The target is an ArsC family transcriptional regulator from Gammaproteobacteria.

Target sequence: MLTVYGIANCDTIKKTKKWLESNSIDFTFHDYKKLGCDAALAAQFVNQFPPDKLINKRGTTWRKLSEEEQQNLDPKSALALIQRETSIIKRPIIHSGDQWLIGYDEGALARLNNP

Starting minibinder: MRARRGGRRGRREERRERERRRERRKARRELRAVLRIFAFLDRIEALRKRGERAAAEAVSRKLRRFLRRLVAEGLIVPAVRAAFLKTARRILSQ

Here is the predicted structure of the unmutated complex.
Amino acid sequence: MLTVYGIANCDTIKKTKKWLESNSIDFTFHDYKKLGCDAALAAQFVNQFPPDKLINKRGTTWRKLSEEEQQNLDPKSALALIQRETSIIKRPIIHSGDQWLIGYDEGALARLNNP
Amino acid sequence: MRARRGGRRGRREERRERERRRERRKARRELRAVLRIFAFLDRIEALRKRGERAAAEAVSRKLRRFLRRLVAEGLIVPAVRAAFLKTARRILSQ
């Protein structure tokens, strides 16, 4: 089972879905706006991606954080942050079996489909 | 009639359900692992705040061993272990 995590109106999510559909790959979409990111899911992300890969530092959600929060970002604060502010999670996150991907990368997606 | 077809569909559904159960068990282990790492970090921080540097360093060594086991078990990736160790070093240096 392949799951794509993100926000439906995001360009990289649309691109990811189109790539999977064009390759006849079935997937489930986890829309953060509908389903959120609970503690169990957040823990999975934190266990697979260090904060610098997991957190989008280019958006307004990041800029709203205090200077201390930005400078002291670590896995514990990232766990709390992504549950509270799912918009800050880098998109997409893709999970299939034991493999996890983050960001749109056709080469990585192709290797996932053809292990 | 029905038994023949139900058998093949039943085995596929049973396999999918076993897979989902395995995934849920792994997710619970992953959550417990992360919470235990946080407990190590909180303990290190508490000891440092009390001026007990040697005790804090001893707990940090236990955390290092636990993180190595978690990587070996596939519950965290090496880059995440490095991120946790960086956090521990920051706490110890304060």
């Amino acid at each position: 089972m392949l799951t794509v995590y993100g926000i439906a109106n995001c360009d990289t999510i649309k691109k990811t879905k189109k790539w999977l559909e064009s390759n006849s790959i079935d997937f489930t979409f986890h829309d953060y706006k509908k389903l959120g990111c609970d503690a169990a899911l957040a823990a999975q992300f934190v266990n697979q991606f260090p904060p610098d890969k997991l957190i989008n530092k280019r958006g307004t959600t990041w800029r709203k954080l205090s200077e201390e929060e930005q400078q002291n970002l670590d896995p514990k604060s990232a766990l709390a942050l992504i549950q509270r502010e799912t918009s800050i999670i880098k998109r997409p996150i893709i999970h299939s079996g034991d493999q996890w991907l983050i960001g749109y990368d056709e080469g990585a997606l192709a290797r996932l489909n053809n292990p | 009639m029905r038994a023949r077809r139900g058998g093949r569909r039943g085995r596929r559904e049973e396999r999918r359900e076993r897979e989902r159960r395995r995934e849920r068990r792994k997710a619970r282990r992953e959550l417990r692992a992360v919470l235990r790492i946080f407990a190590f970090l909180d303990r290190i921080e508490a000891l440092r705040k009390r001026g007990e540097r040697a005790a804090a360093e001893a707990v940090s060594r236990k955390l290092r061993r636990f993180l190595r086991r978690l990587v070996a078990e596939g519950l965290i990736v090496p880059a995440v272990r490095a991120a946790f160790l960086k956090t521990a070093r920051r706490i110890l240096s304060q």

All structures and outcomes here are computed predictions, untested by experiment.

Do the binder swaps I76S+F84I favour binding or disfavour it?

Result: They strongly disfavour it in the prediction. In the starting design, our first parent, loop residue I76 rests against target N47, and F84 in helix 3 meets target P75. With both side chains smaller, the binder has no reliable placement.

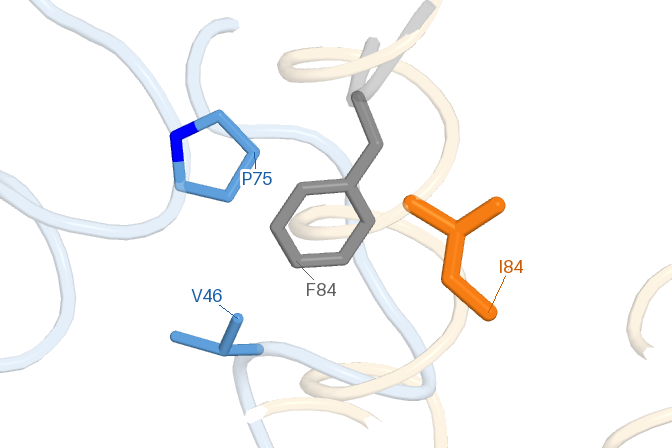
F84I overlaid on the parent's pose near target V46 and P75, with the old side chain gray, the new one orange and target residues blue. Here and below, any dashes link polar atoms that lie close in one sampled model; the text counts only contacts that most of the models share.

How does L31F+V80L affect the thermodynamic favourability of binding?

Result: Predicted favourability falls sharply. The parent's L31, in helix 1, touches target A43, while its V80, in helix 3, nestles against the target stretch from V46 to P50. Larger side chains may not fit, though the variant's placement is too uncertain to tell.

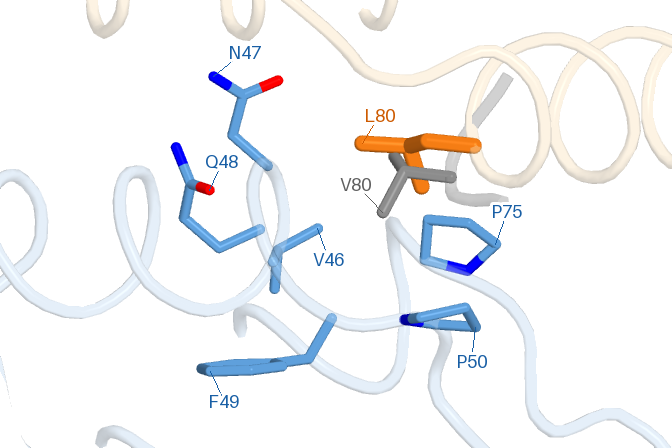
V80L beside target V46 through P50 and P75.

Does L31I+F38E show enhanced affinity over the parent?

Result: No, predicted affinity is greatly diminished. The parent's F38, in helix 1, lies across target P75, K76 and L79. A charged glutamate may suit that largely nonpolar patch poorly, but L31I comes with it, and no convincing complex emerges.

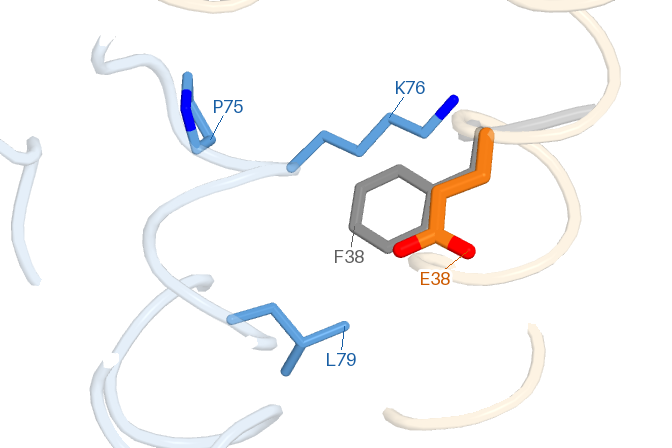
F38E with target P75, K76 and L79.

Does I76A+V77I retain, exceed or fall short of the parent's binding?

Result: It is predicted to fall far short. In the parent's loop, I76 leans on target N47, while V77 hydrogen-bonds to it backbone to backbone and touches target Q48. Reshaping both may unsettle the loop, and the variant finds no dependable pose.

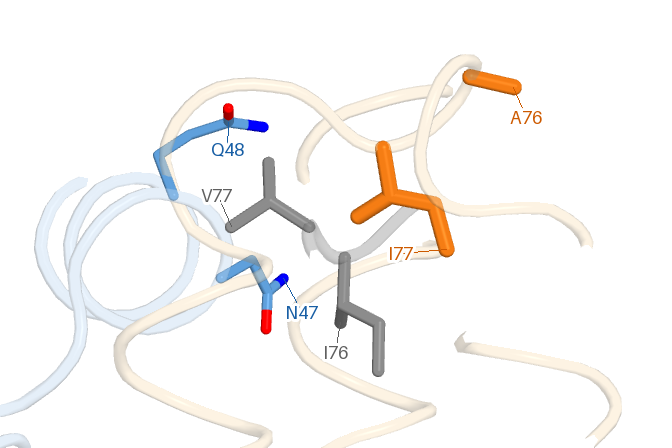
I76A and V77I overlaid on the parent's pose by target N47 and Q48.

Suppose you are considering ordering A56L+F84R. Would it bind better or worse than the parent?

Result: Much worse, the prediction says. Binder position 56, in helix 2, has no stable target contact either way. R84 still meets target P75, but its helix 3 neighbours V80, A83 and T87 lose target V46, P75 and D74, respectively. That loosening seems to outweigh a new contact between binder L31 and target A39.

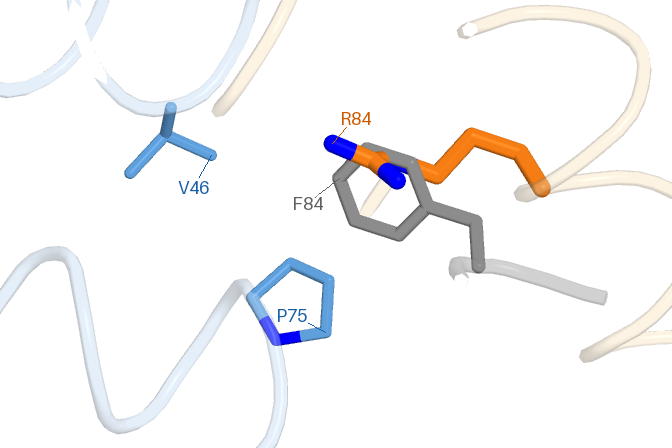
F84R near target V46 and P75.

Does V34N+F38V favour binding or disfavour it?

Result: It favours predicted binding, and this variant becomes the parent. In helix 1, V34 only grazes the target, whereas N34 sits against target A43 and hydrogen-bonds to N47. The smaller V38 keeps target K76 but gives up P75 and L79. Pairing with the target's polar asparagine plausibly helps, although this round cannot separate the swaps.

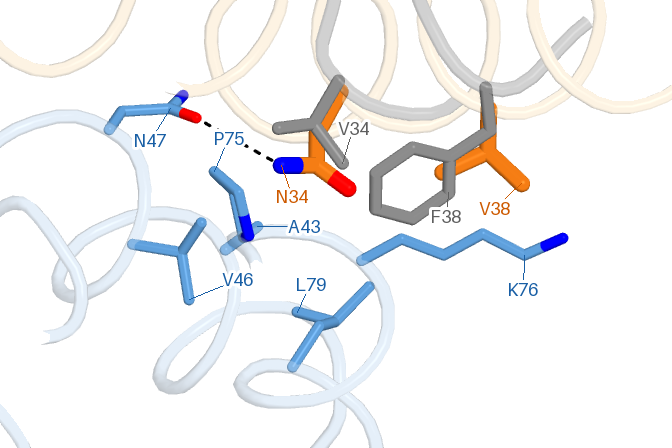
V34N and F38V with target A43, V46, N47, P75, K76 and L79.

What does V77T+F84H do to the favourability of binding?

Result: It goes down in the model. T77 keeps valine's contacts and adds a hydrogen bond to the backbone of target Q48, while H84 still touches target P75. The contacts don't explain the drop, though the more polar histidine may be a poorer partner for proline.

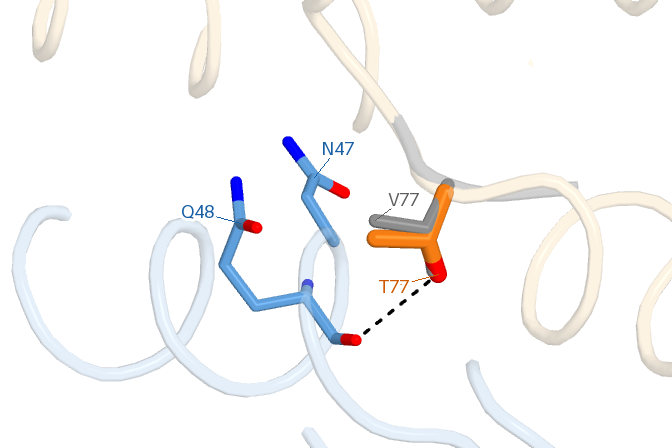
V77T beside target N47 and Q48.

Is affinity enhanced over the parent with N34E+F84Y?

Result: No, computed affinity is much diminished. E34 stays against target A43 but loses the hydrogen bond to N47, and Y84 keeps the contact with target P75. The missing bond could be responsible, as could the added charge or tyrosine's hydroxyl.

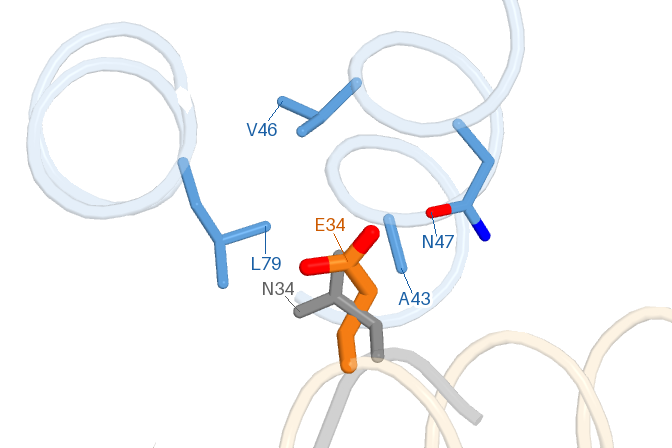
N34E among target A43, V46, N47 and L79.

Does L75Q+V77L match, exceed or fall short of the parent?

Result: Its modelled binding falls far short. Binder loop position 75 only brushes the target before and after, and L77 keeps valine's contacts. Elsewhere, binder E30 loses its backbone hydrogen bond with target N47, hinting that loop changes can disturb helix 1.

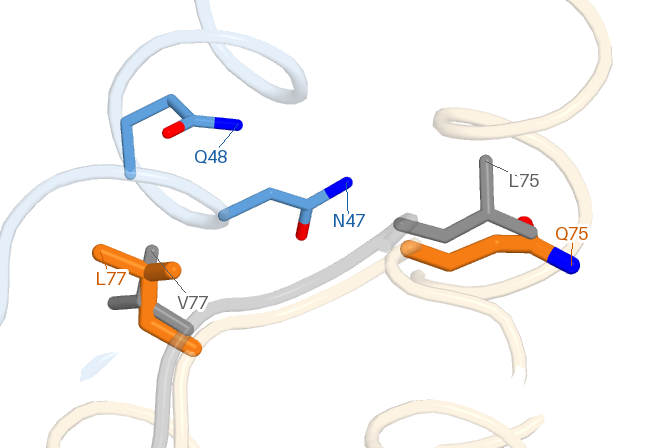
L75Q and V77L next to target N47 and Q48.

If you ordered N34K+T87K, should you expect better or worse binding than the parent's?

Result: Expect much worse. The parent's N34 hydrogen-bonds to target N47, and its T87 to target D74. Lysine might seem a natural partner for that aspartate, but with long, charged side chains at both positions, no trustworthy pose appears.

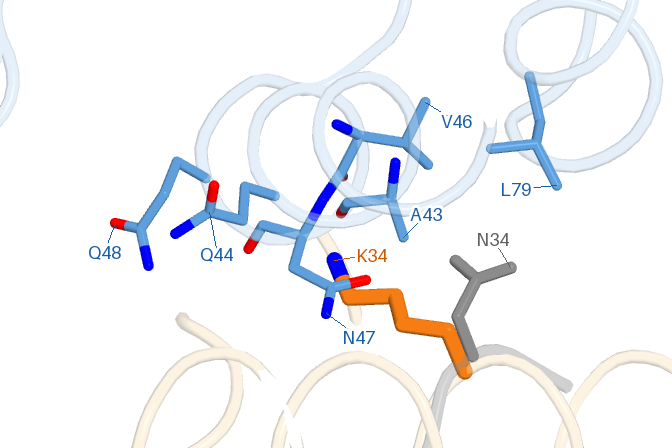
N34K overlaid on the parent's pose near target A43, N47 and L79.

Is binding favoured or disfavoured by E23L+V77T?

Result: Favoured, by prediction, and both swaps join the parent. In helix 1, L23 settles onto target G97, which E23 hardly reaches, and binder R22 gains a salt bridge to target D98. T77 again bonds to the backbone of target Q48. Removing a negative charge near that aspartate may help, but neither swap is tested alone.

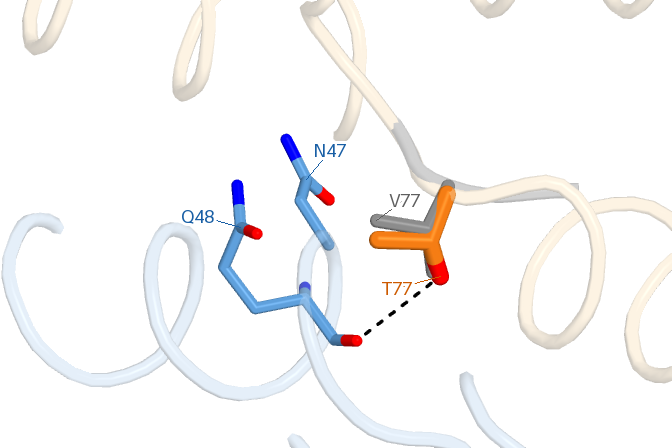
V77T with target N47 and Q48.

How does G7T+K62E affect the favourability of binding?

Result: It is essentially unaffected in the prediction, so the parent stays. Neither binder position 7, in a loop, nor 62, in helix 2, holds a lasting target contact before or after, which probably explains why even a charge reversal is tolerated.

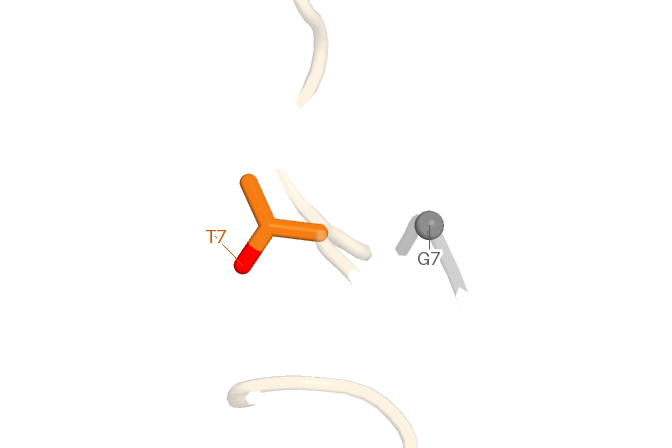
G7T, with the parent overlaid on the new pose and no target residue close enough to draw.

Does N34L+T87H have higher affinity than the parent?

Result: No, its predicted affinity is far lower. L34 keeps target A43 and L79 and adds V46, but its side chain cannot hydrogen-bond to N47. Binder L75 also loses a backbone hydrogen bond to that asparagine. H87 gains a hydrogen bond to target D74, apparently too little to compensate.

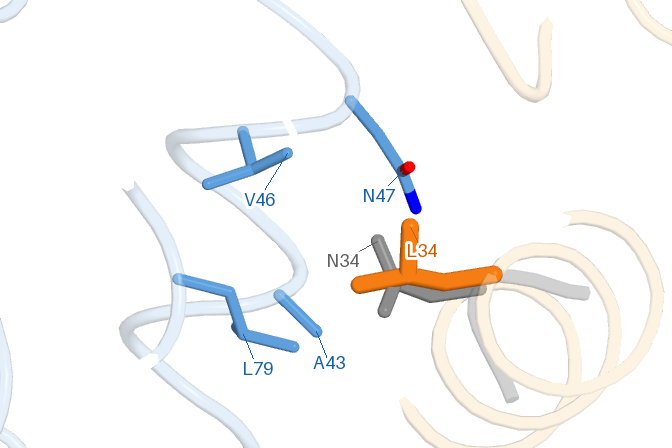
N34L amid target A43, V46, N47 and L79.

Does R8P+E30T retain the parent's binding, exceed it or fall short?

Result: It retains it in the model, and the parent is unchanged. Binder position 8 makes no steady contact either way. In helix 1, T30 trades glutamate's hydrogen bond to target Q44 for packing against Q44 and N47, keeping the backbone bond to N47. The glutamate's bond therefore looks replaceable.

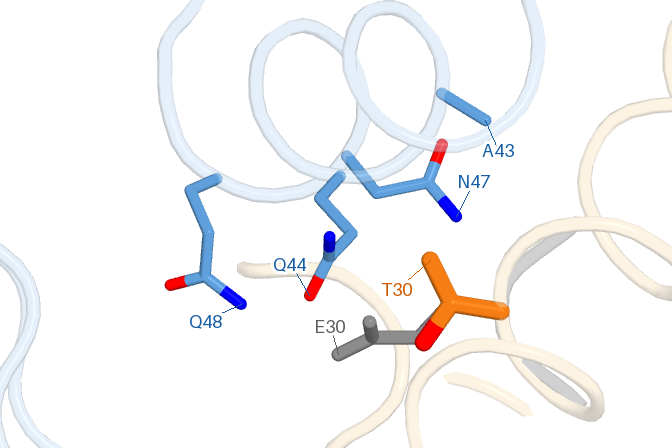
E30T near target A43, Q44, N47 and Q48.

Would an order for K26N+A83Y get you a better or worse binder than the parent?

Result: A far worse one, by prediction. The parent's K26, in helix 1, forms a salt bridge with target D98, and its small A83 sits against target P75. Lost charge, crowding by tyrosine or both could explain why the variant has no credible placement.

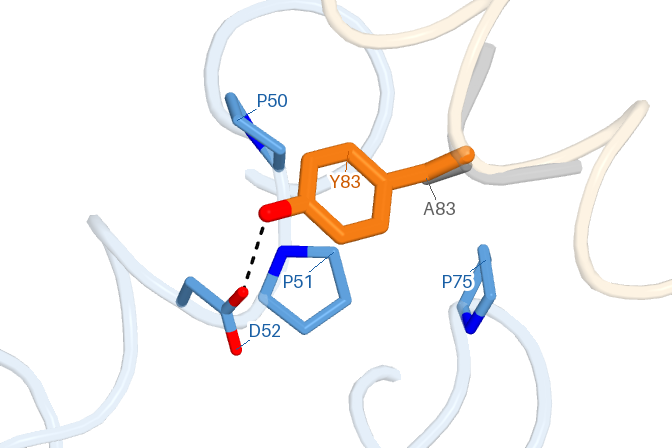
A83Y with target P50, P51, D52 and P75.

Does E30N+A83V favour or disfavour binding?

Result: It heavily disfavours modelled binding. N30 shifts its side-chain hydrogen bond from target Q44 to N47, V83 reaches target P51 as well as P75, and binder L31 picks up target A39. However, binder L75 loses its backbone bond to target N47, so the added contacts may come at the cost of a well-seated loop.

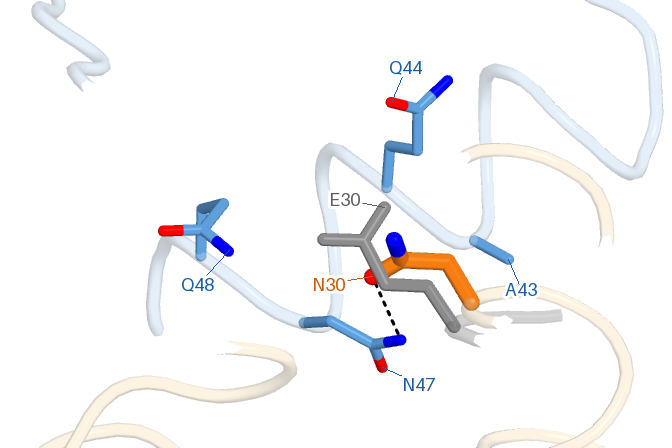
E30N beside target A43, Q44, N47 and Q48.

How does the favourability of binding respond to K26G+N34L?

Result: It drops steeply in the prediction. Binder positions 26 and 22 both lose their salt bridges to target D98, while 34 and 75 lose their hydrogen bonds to target N47. New nonpolar contacts, from binder L34 to target V46 and binder L31 to target A39, seem a poor exchange.

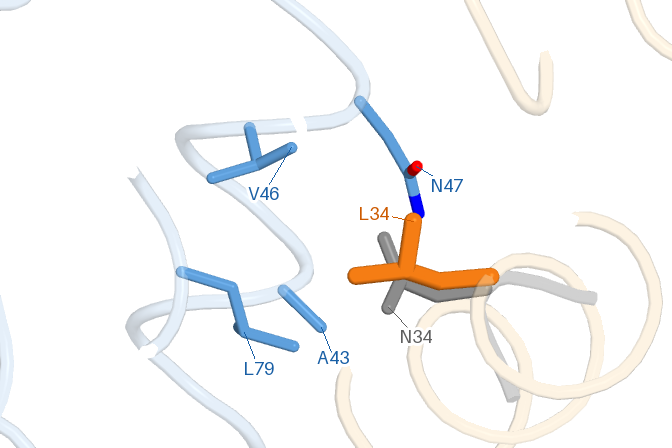
N34L with target A43, V46, N47 and L79.

Does E19N+L31V enhance affinity over the parent?

Result: No, predicted affinity is comparable, and neither swap is kept. Binder position 19 gives up only a glancing touch on target G97, and V31 meets target A40 just as leucine does. Binder A27 slips off target Q44 with little apparent cost.

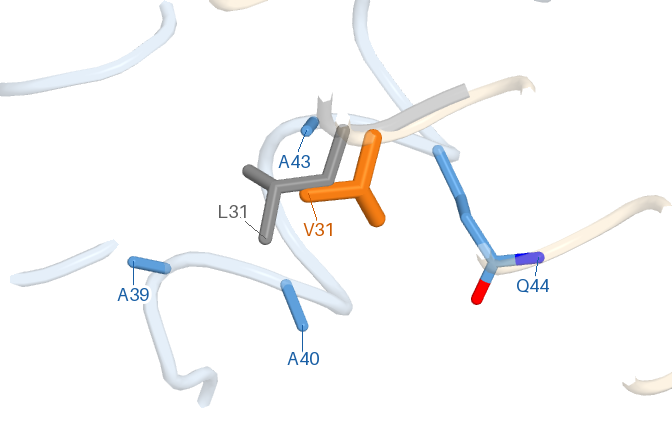
L31V near target A39, A40, A43 and Q44.

Does K26R+T77L keep, exceed or fall short of the parent's binding?

Result: It is predicted to fall far short. R26 stays positive yet scarcely reaches target D98, and L77 lacks the hydroxyl that bonds to the backbone of target Q48. Binder E30 gains packing against target Q44, but binder L75 loses its bond to target N47 and binder V80 leaves target V46, suggesting a wider disturbance.

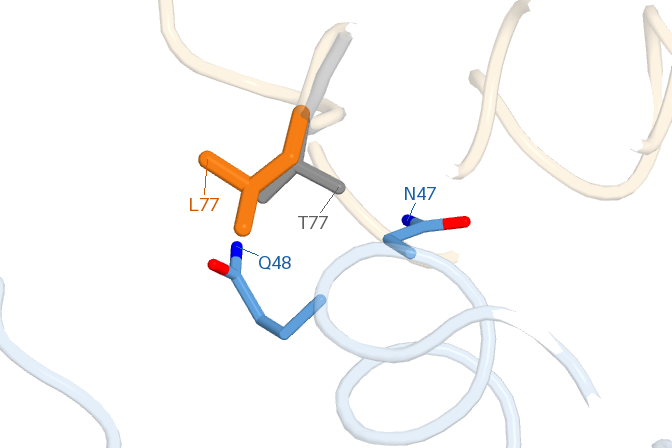
T77L beside target N47 and Q48.

The best design overall comes from round 11 and carries E23L+V34N+F38V+V77T. It is predicted to bind far better than the start, with a confidently modelled interface.

Final sequence: MRARRGGRRGRREERRERERRRLRRKARRELRANLRIVAFLDRIEALRKRGERAAAEAVSRKLRRFLRRLVAEGLITPAVRAAFLKTARRILSQ

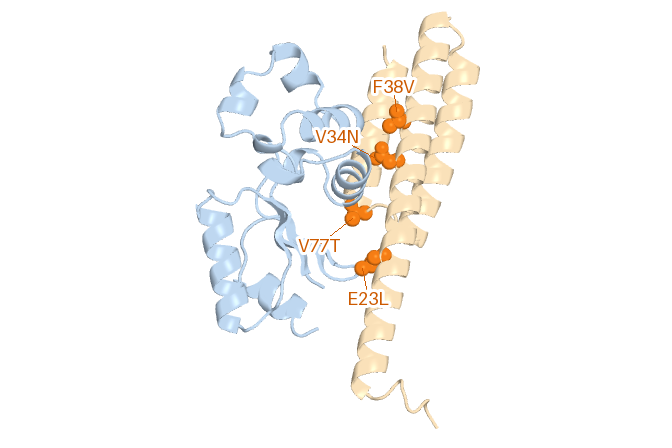
The final complex, with the target pale blue, the binder pale orange and side chains that differ from the start as orange spheres.

The predictions favour a binder built around target N47. Binder N34 hydrogen-bonds to it, positions 30, 75 and 77 add backbone bonds, and I76 rests against it. Asparagine is the favoured residue at 34, and threonine at 77 also reaches the backbone of target Q48. Every variant with glutamate, lysine or leucine at 34, or leucine at 77, fares far worse, though always alongside another swap.

Nearby, the models prefer closely fitted nonpolar side chains: binder V80 against target V46 through P50, small A83 and aromatic F84 against target P75, and L23 against target G97. Complementary charges flank these, with binder R22 and K26 facing target D98, D42 facing target K76, and R90 facing target D74.

Binder position 30 appears to tolerate threonine, and 31 valine. The predictions argue against enlarging binder positions 80 or 83, shrinking I76, replacing F84 or K26, or gaining extra packing at the expense of the hydrogen bonds to target N47.